# Design review of a minibinder against a LytR/CpsA/Psr regulator C-terminal domain

This site asks a binder to cover exposed leucine and phenylalanine side chains while accommodating arginines, a lysine, acidic groups and backbone that needs hydrogen-bond partners. It spans strands, loops and part of a helix in a LytR/CpsA/Psr regulator C-terminal domain-containing protein from unclassified Gemmatimonadota, and the sequence may be just one domain of that protein. All structures and binding effects here are computed and would need confirming by experiment.

Target sequence: MPGEGRDGGPRVTVEVLNASGKPGLAKIATRLLRRAGIDVLTFRNAPDSVGALDSTRILVRRGGSPVGERIRKALGTGRVAVEPDARRLLDASVLLGADFAPPRLEFHP

The starting binder has 69 residues and meets the target with two helices: QQQQQQRASAYEEQYEDNLRNILELVEEYQDVRNQGPSEEREEELADLMQELADQIENFMWIKEREAAA

Here is the predicted structure of the unmutated complex.
Amino acid sequence: MPGEGRDGGPRVTVEVLNASGKPGLAKIATRLLRRAGIDVLTFRNAPDSVGALDSTRILVRRGGSPVGERIRKALGTGRVAVEPDARRLLDASVLLGADFAPPRLEFHP
Amino acid sequence: QQQQQQRASAYEEQYEDNLRNILELVEEYQDVRNQGPSEEREEELADLMQELADQIENFMWIKEREAAA
Repeated sequence: MPGEGRDGGPRVTVEVLNASGKPGLAKIATRLLRRAGIDVLTFRNAPDSVGALDSTRILVRRGGSPVGERIRKALGTGRVAVEPDARRLLDASVLLGADFAPPRLEFHP
Repeated sequence: QQQQQQRASAYEEQYEDNLRNILELVEEYQDVRNQGPSEEREEELADLMQELADQIENFMWIKEREAAA
């Protein structure tokens, strides 16, 4: 497979926002994404107006679905939606939901 | 010499946003501190300080990552 670099393509820049209702997940997700060669430039808690999400959302701001799928593979979960935002220079926003918790723990009510 | 130009715009924007976020955290820390001492506020202040440390580390990381391109 000549031509594949460490990135497998151009660097993808993202922000990670923790909307899971659980503390500390944005930092963990950032480590996972950076190990996969994705440049997480911002990680913080999501604004309270977002509320708690059950499912992680990957909102592609620039590029397209392939950018989102690369992020989803690195993160291990999430649904990709292409939602361009001309005011943003980064490629995607990752909104972490409860499904990013440790795998296969418990069924919750 | 030219490989950084496009990435510099995204990195520059987020560098400024991260600095703004750090300053907001400092203000929040001062707000909580100004409400007077309490055991609950001490825990809240410790959490804010940990978040500040994390964000400062990330602020430095952005600069190192940009330079490594």

Each variant is compared with the parent sequence, the best design up to that point. Mutations are always in the binder.

1. Changing glutamine 55 to asparagine, in the second helix, makes the design less likely to bind, by the model. Gln55 hydrogen-bonds to the backbone of target Phe43, whereas the variant cannot be placed reliably. Asparagine keeps the amide but is one carbon shorter, so it may not reach. The parent sequence stays.

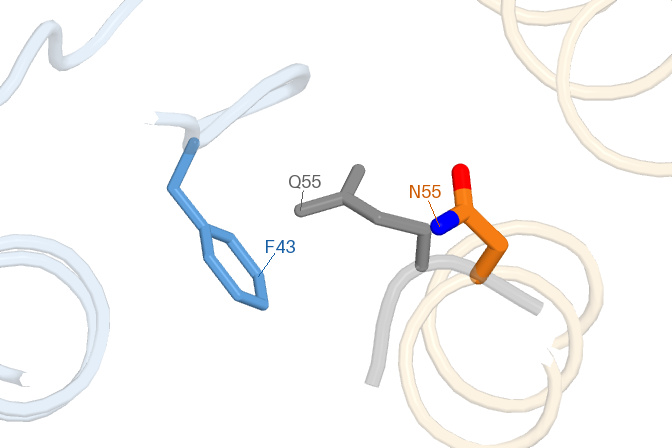
Glutamine 55 to asparagine beside target Phe43, with the old side chain gray, the new one orange and target residues blue. In every panel, a dashed line is a polar contact in that particular model; only those that persist from model to model count as bonds in the text.

2. With arginine 65 to lysine, in the second helix, the model finds binding less likely. Arg65 forms a salt bridge with target Asp39 and lies against target Arg11 despite their like charges. The variant has no dependable placement and is dropped. Lysine preserves the charge, which suggests that arginine's broad, flat guanidinium group matters too.

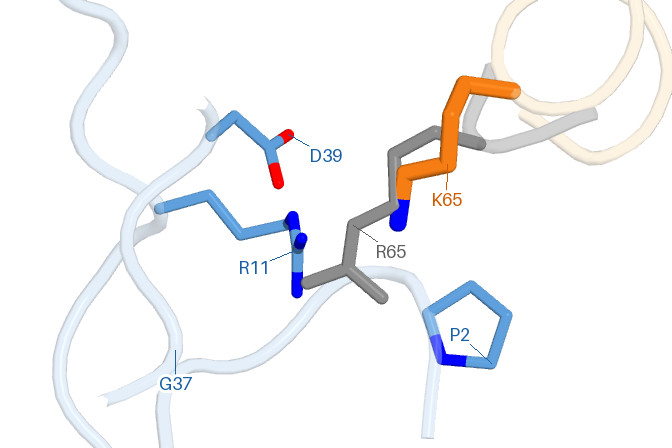
Arginine 65 to lysine, with target Pro2, Arg11, Gly37 and Asp39.

3. Glutamine 14 to alanine, in the first helix, gives a variant more likely to bind, by the model. Gln14 touches target Leu41 and Leu90 and hydrogen-bonds to Thr42; alanine keeps only Leu41. However, binder Ala10 now reaches target Leu90, and binder Glu13 gains a salt bridge with target Arg88. A smaller side chain may let the helix settle better. This becomes the parent sequence.

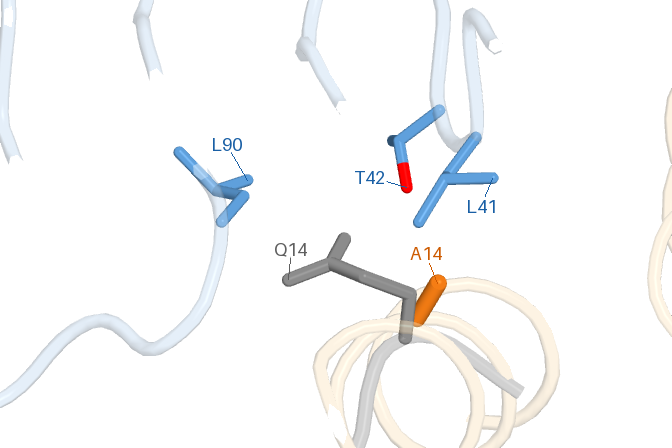
Glutamine 14 to alanine, with target Leu41, Thr42 and Leu90.

4. Alanine 10 to leucine, in the first helix, raises the modelled likelihood of binding. Leucine retains alanine's contacts with target Thr13, Leu89 and Leu90 and adds Leu41. Binder Trp61 gains target Val40, while binder Tyr11 loses target Thr13, Leu41 and its hydrogen bond to Asp39. Filling the space among the target's leucines apparently outweighs those losses, and Leu10 is carried forward.

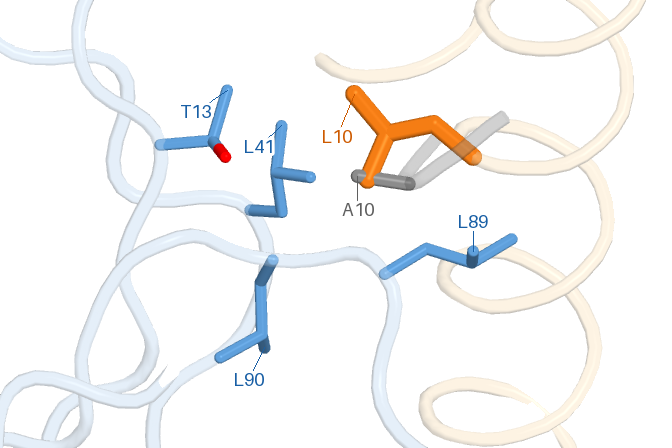
Alanine 10 to leucine, with target Thr13, Leu41, Leu89 and Leu90.

5. Together, aspartate 31 to alanine and isoleucine 62 to leucine make binding more likely in the model. Position 31, in the first helix, has no lasting target contact either way, and position 62, in the second, touches target Leu41 before and after. Binder Tyr11 regains target Leu41, and binder Glu51 gains a hydrogen bond to target Asn45. Both new residues generally suit helices better, which may help, but neither can be credited alone. Both are kept.

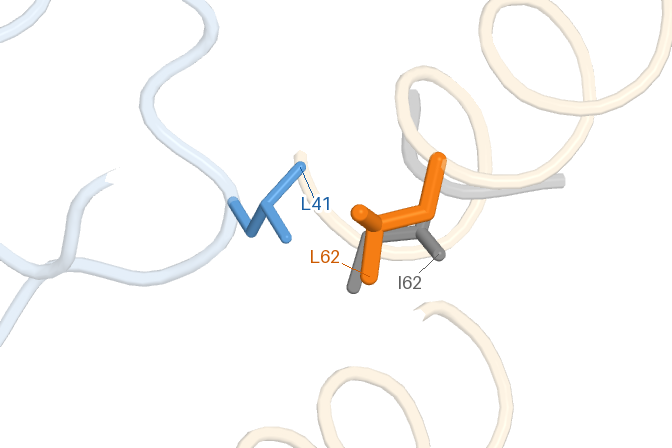
Isoleucine 62 to leucine beside target Leu41.

6. The variant with glutamine 1 to serine and alanine 69 to valine is more likely to bind, by the model. These are the binder's chain ends, and neither holds a steady target contact before or after, so the contacts do not explain the gain. Both mutations enter the parent sequence.

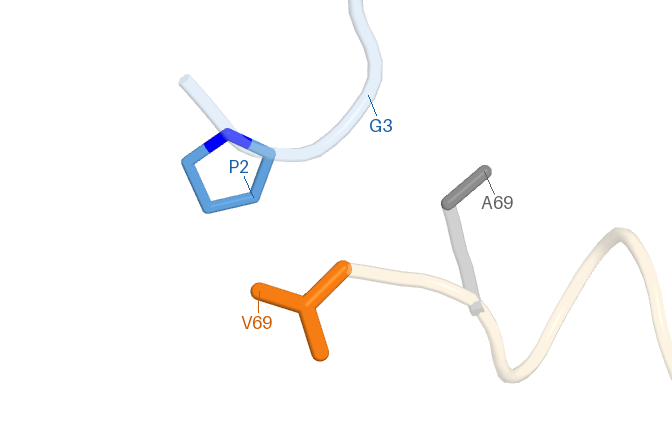
Alanine 69 to valine near target Pro2 and Gly3, with the old binder laid onto the new pose.

7. Combining alanine 14 to methionine with asparagine 58 to serine leaves the design much less likely to bind, by the model. Met14 adds target Leu90 to the Leu41 contact. In the second helix, Asn58 hydrogen-bonds to target Arg34 and the Leu41 backbone and rests against Phe43. Ser58 instead bonds to Asp39 and the Val40 backbone and touches Leu41, with the binder sitting differently. Added bulk at 14 or lost reach at 58 could be responsible. Neither is kept.

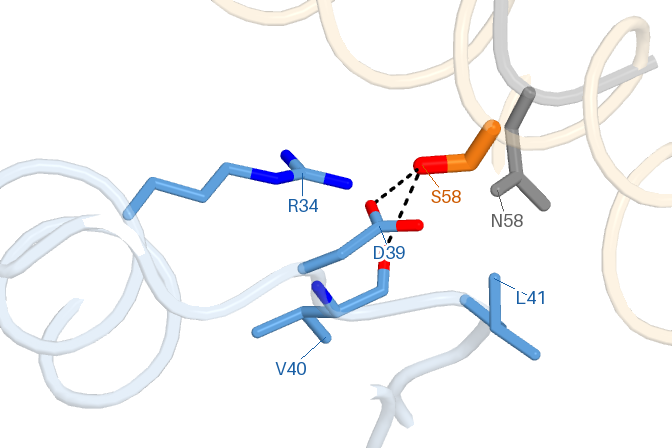
Asparagine 58 to serine, with target Arg34, Asp39, Val40 and Leu41 and the old binder laid onto the new pose.

8. Glutamate 13 to arginine, in the first helix, lowers the modelled chance of binding. Glu13 lies along target Arg88 and Leu89, forming a salt bridge with the former and a hydrogen bond to the latter's backbone. Arg13 still touches Leu89 and bonds to the target's Arg87 backbone, but its salt bridge is gone, as is the one from binder Asp17 to Arg88. Positive charge probably suits this arginine-bearing loop poorly. Glu13 stays.

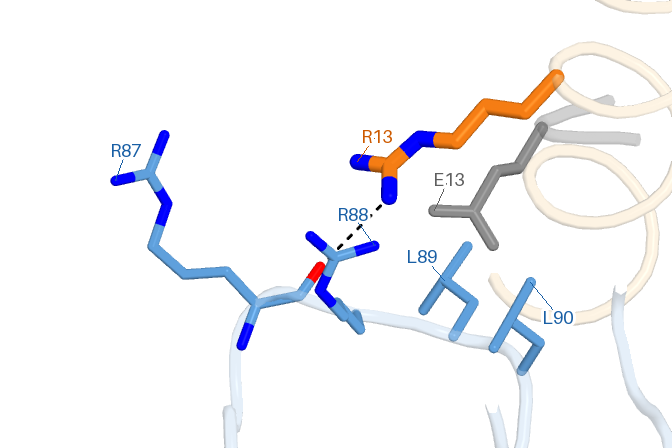
Glutamate 13 to arginine, with target Arg87, Arg88, Leu89 and Leu90.

9. Arginine 7 to methionine plus asparagine 18 to threonine, both in the first helix, is less likely to bind, by the model. Position 7 has no steady target contact in either design. Asn18 only grazes target Thr42, and Thr18 grazes Leu41 as well. Binder Glu57 gains a salt bridge with target Lys27, but binder Glu13 loses its close fit against target Arg88 and its bond to the Leu89 backbone. That looser hold may be the cost, though it cannot be assigned to either mutation. Both are dropped.

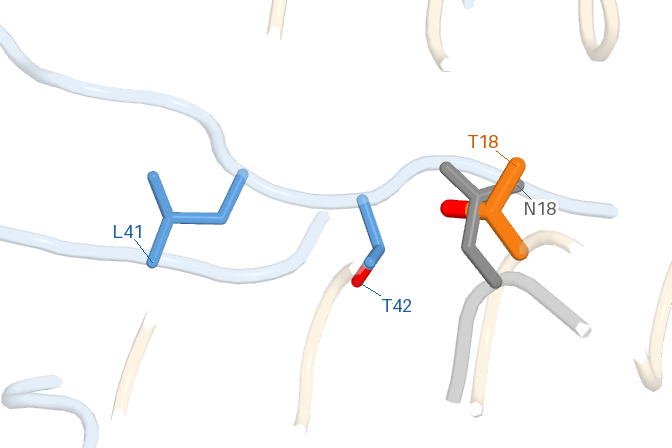
Asparagine 18 to threonine, with target Leu41 and Thr42.

10. After tryptophan 61 to arginine, in the second helix, the model considers binding far less likely. Trp61 spreads across target Arg34, Asp39, Val40 and Leu41, while the variant has no trustworthy placement. Losing the broad ring probably removes important surface contact, and a positive charge near Arg34 may add to the harm. Trp61 stays.

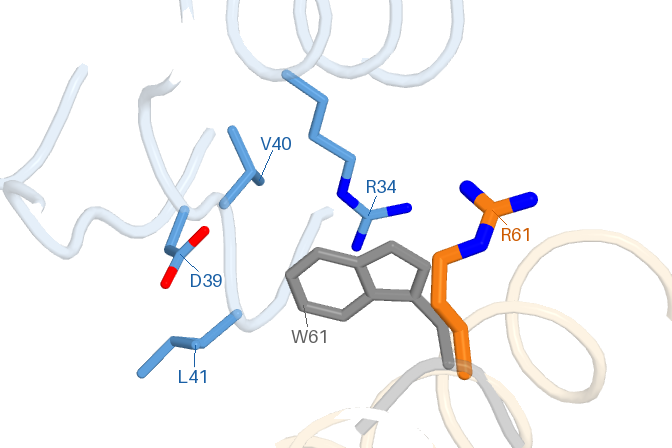
Tryptophan 61 to arginine, with target Arg34, Asp39, Val40 and Leu41 and the variant laid onto the earlier design's pose.

11. Pairing glutamate 13 to arginine with valine 69 to alanine makes the design less likely to bind, by the model. Here Arg13 keeps no steady target contact, and binder Asp17 again loses its salt bridge with target Arg88. Position 69 has no lasting contact either way. Since the charge reversal is unfavorable alone in variant 8, it plausibly explains this result too. The parent sequence stands.

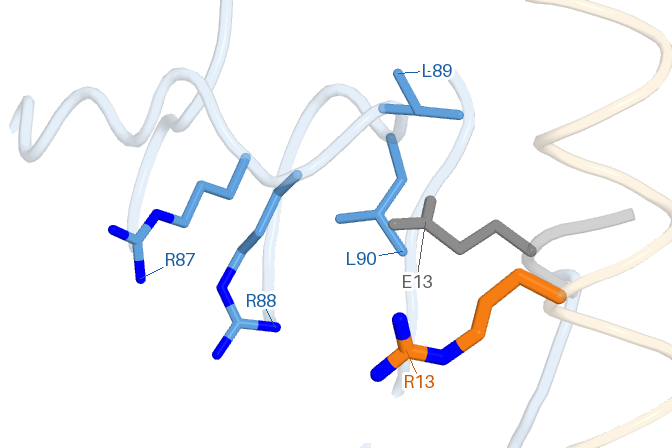
Glutamate 13 to arginine beside the target loop of Arg87, Arg88, Leu89 and Leu90.

12. Leucine 62 to glutamine with valine 69 to threonine sharply reduces the modelled likelihood of binding. Gln62 trades nonpolar contact with target Leu41 for a hydrogen bond to the Val40 backbone; position 69 still has no steady contact. Binder Tyr11 and Asn18 gain bonds to target Asp39 and the Leu41 backbone, respectively, but binder Glu13 loses Arg88 and its bond to the Leu89 backbone. A polar group beside Leu41 is the likelier cause, though it is not tested alone. Neither mutation is kept.

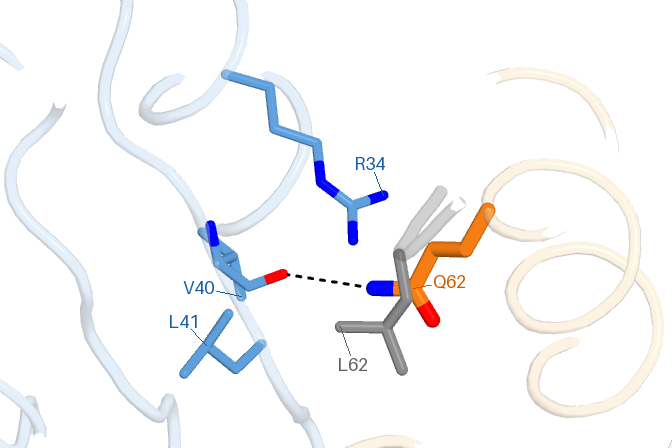
Leucine 62 to glutamine, with target Arg34, Val40 and Leu41 and the old binder laid onto the new pose.

13. The variant carrying glutamate 13 to aspartate and glutamine 55 to phenylalanine is much less likely to bind, by the model. Its placement is too uncertain to read contacts from. Aspartate may be too short to reproduce Glu13's hold on target Arg88 and Leu89, and phenylalanine's side chain cannot make Gln55's hydrogen bond to the target's Phe43 backbone. Either could matter, and both are discarded.

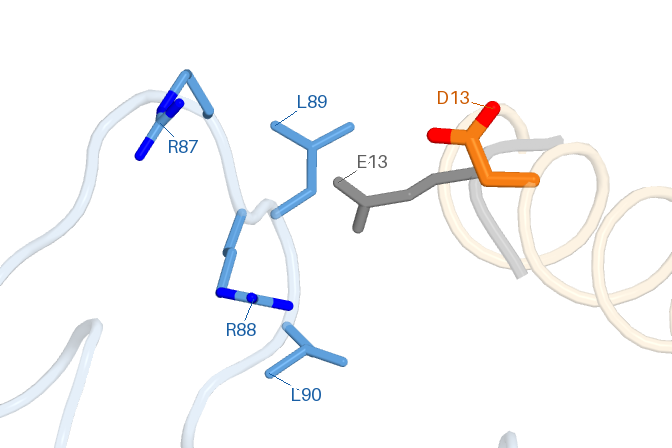
Glutamate 13 to aspartate, with target Arg87, Arg88, Leu89 and Leu90.

14. With tryptophan 61 to aspartate and valine 69 to isoleucine, binding becomes far less likely in the model. Asp61 keeps none of tryptophan's contacts, and position 69 again has no steady partner. Binder Asn18 gains a bond to the target's Leu41 backbone, but binder Arg65 stops resting on target Arg11 and approaches the like-charged Arg34. Read with variant 10, this suggests that neither charge replaces the ring. The parent sequence is retained.

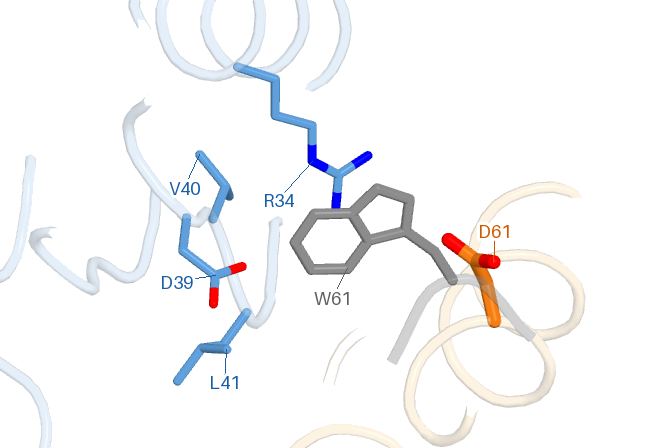
Tryptophan 61 to aspartate, with target Arg34, Asp39, Val40 and Leu41.

15. Glutamate 40 to aspartate, in the second helix, leaves the design about as likely to bind, by the model. Neither side chain holds a target contact and the charge is conserved, which fits the neutral result. Glu40 stays.

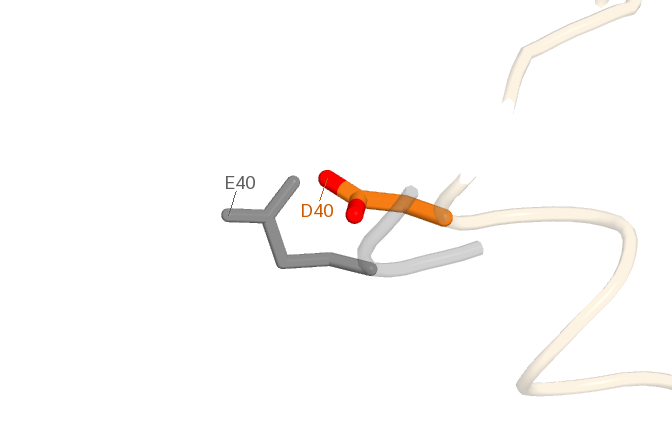
Glutamate 40 to aspartate, with no target residue close enough to draw.

16. Tyrosine 11 to phenylalanine, in the first helix, together with leucine 62 to tyrosine is much less likely to bind, by the model. Both positions still touch target Leu41, and Tyr62 adds a hydrogen bond to its backbone. Binder Arg7, Asp17 and Glu57 gain salt bridges with target Asp39, Arg44 and Lys27, respectively, yet binder Glu13 loses Arg88 and its bond to the Leu89 backbone. The larger residue at 62 may shift the helices, though the lost hydroxyl at 11 could also contribute. Neither is adopted.

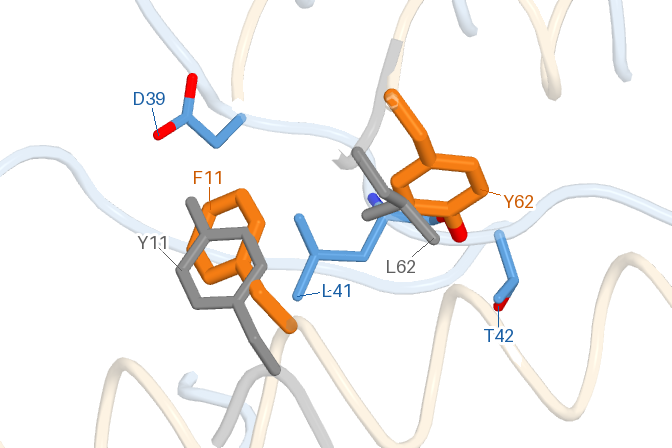
Tyrosine 11 to phenylalanine and leucine 62 to tyrosine, with target Asp39, Leu41 and Thr42.

The best design overall is variant 6, which carries Ser1, Leu10, Ala14, Ala31, Leu62 and Val69. By the model, it is far more likely to bind than the starting design, and its interface is confidently predicted.

Final sequence: SQQQQQRASLYEEAYEDNLRNILELVEEYQAVRNQGPSEEREEELADLMQELADQIENFMWLKEREAAV

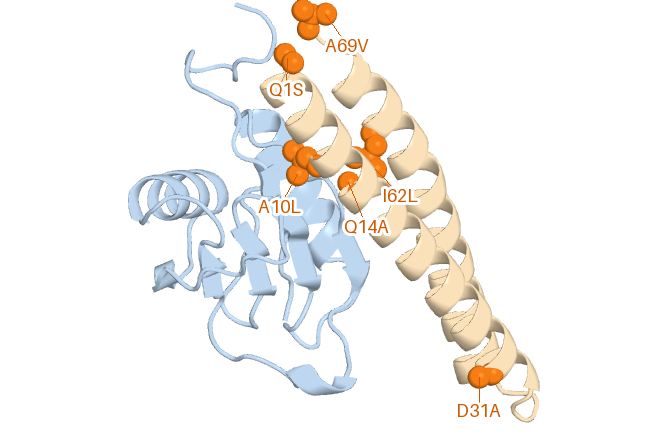
The final complex, with the target pale blue, the binder pale orange and side chains that differ from the start as orange spheres.

The predictions favor a closely fitted nonpolar cover over target Leu41, made by binder Leu10, Tyr11, Ala14, Trp61 and Leu62. Position 10 does better with leucine, which also meets target Leu89 and Leu90, and position 14 does better with small alanine than with glutamine. Position 61 prefers tryptophan's broad ring to a charged group. A medium aliphatic residue appears to suit 62, though that evidence comes from paired mutations.

Around this core, the predictions favor polar side chains with the right reach: binder Glu13 for target Arg88, Gln55 for the Phe43 backbone and Arg65 for Asp39. Binder Asn58, bonded to target Arg34 and the Leu41 backbone, and the salt bridges from binder Asp54 to target Lys27 and binder Asp17 to target Arg88 also carry the interface, although none of these residues is tested alone. The model argues against positive charge at 13, shortening 55, lysine at 65 and giving up the ring at 61. It also cautions against chasing new hydrogen bonds or salt bridges at the expense of Glu13's hold on the target's Arg88–Leu89 loop.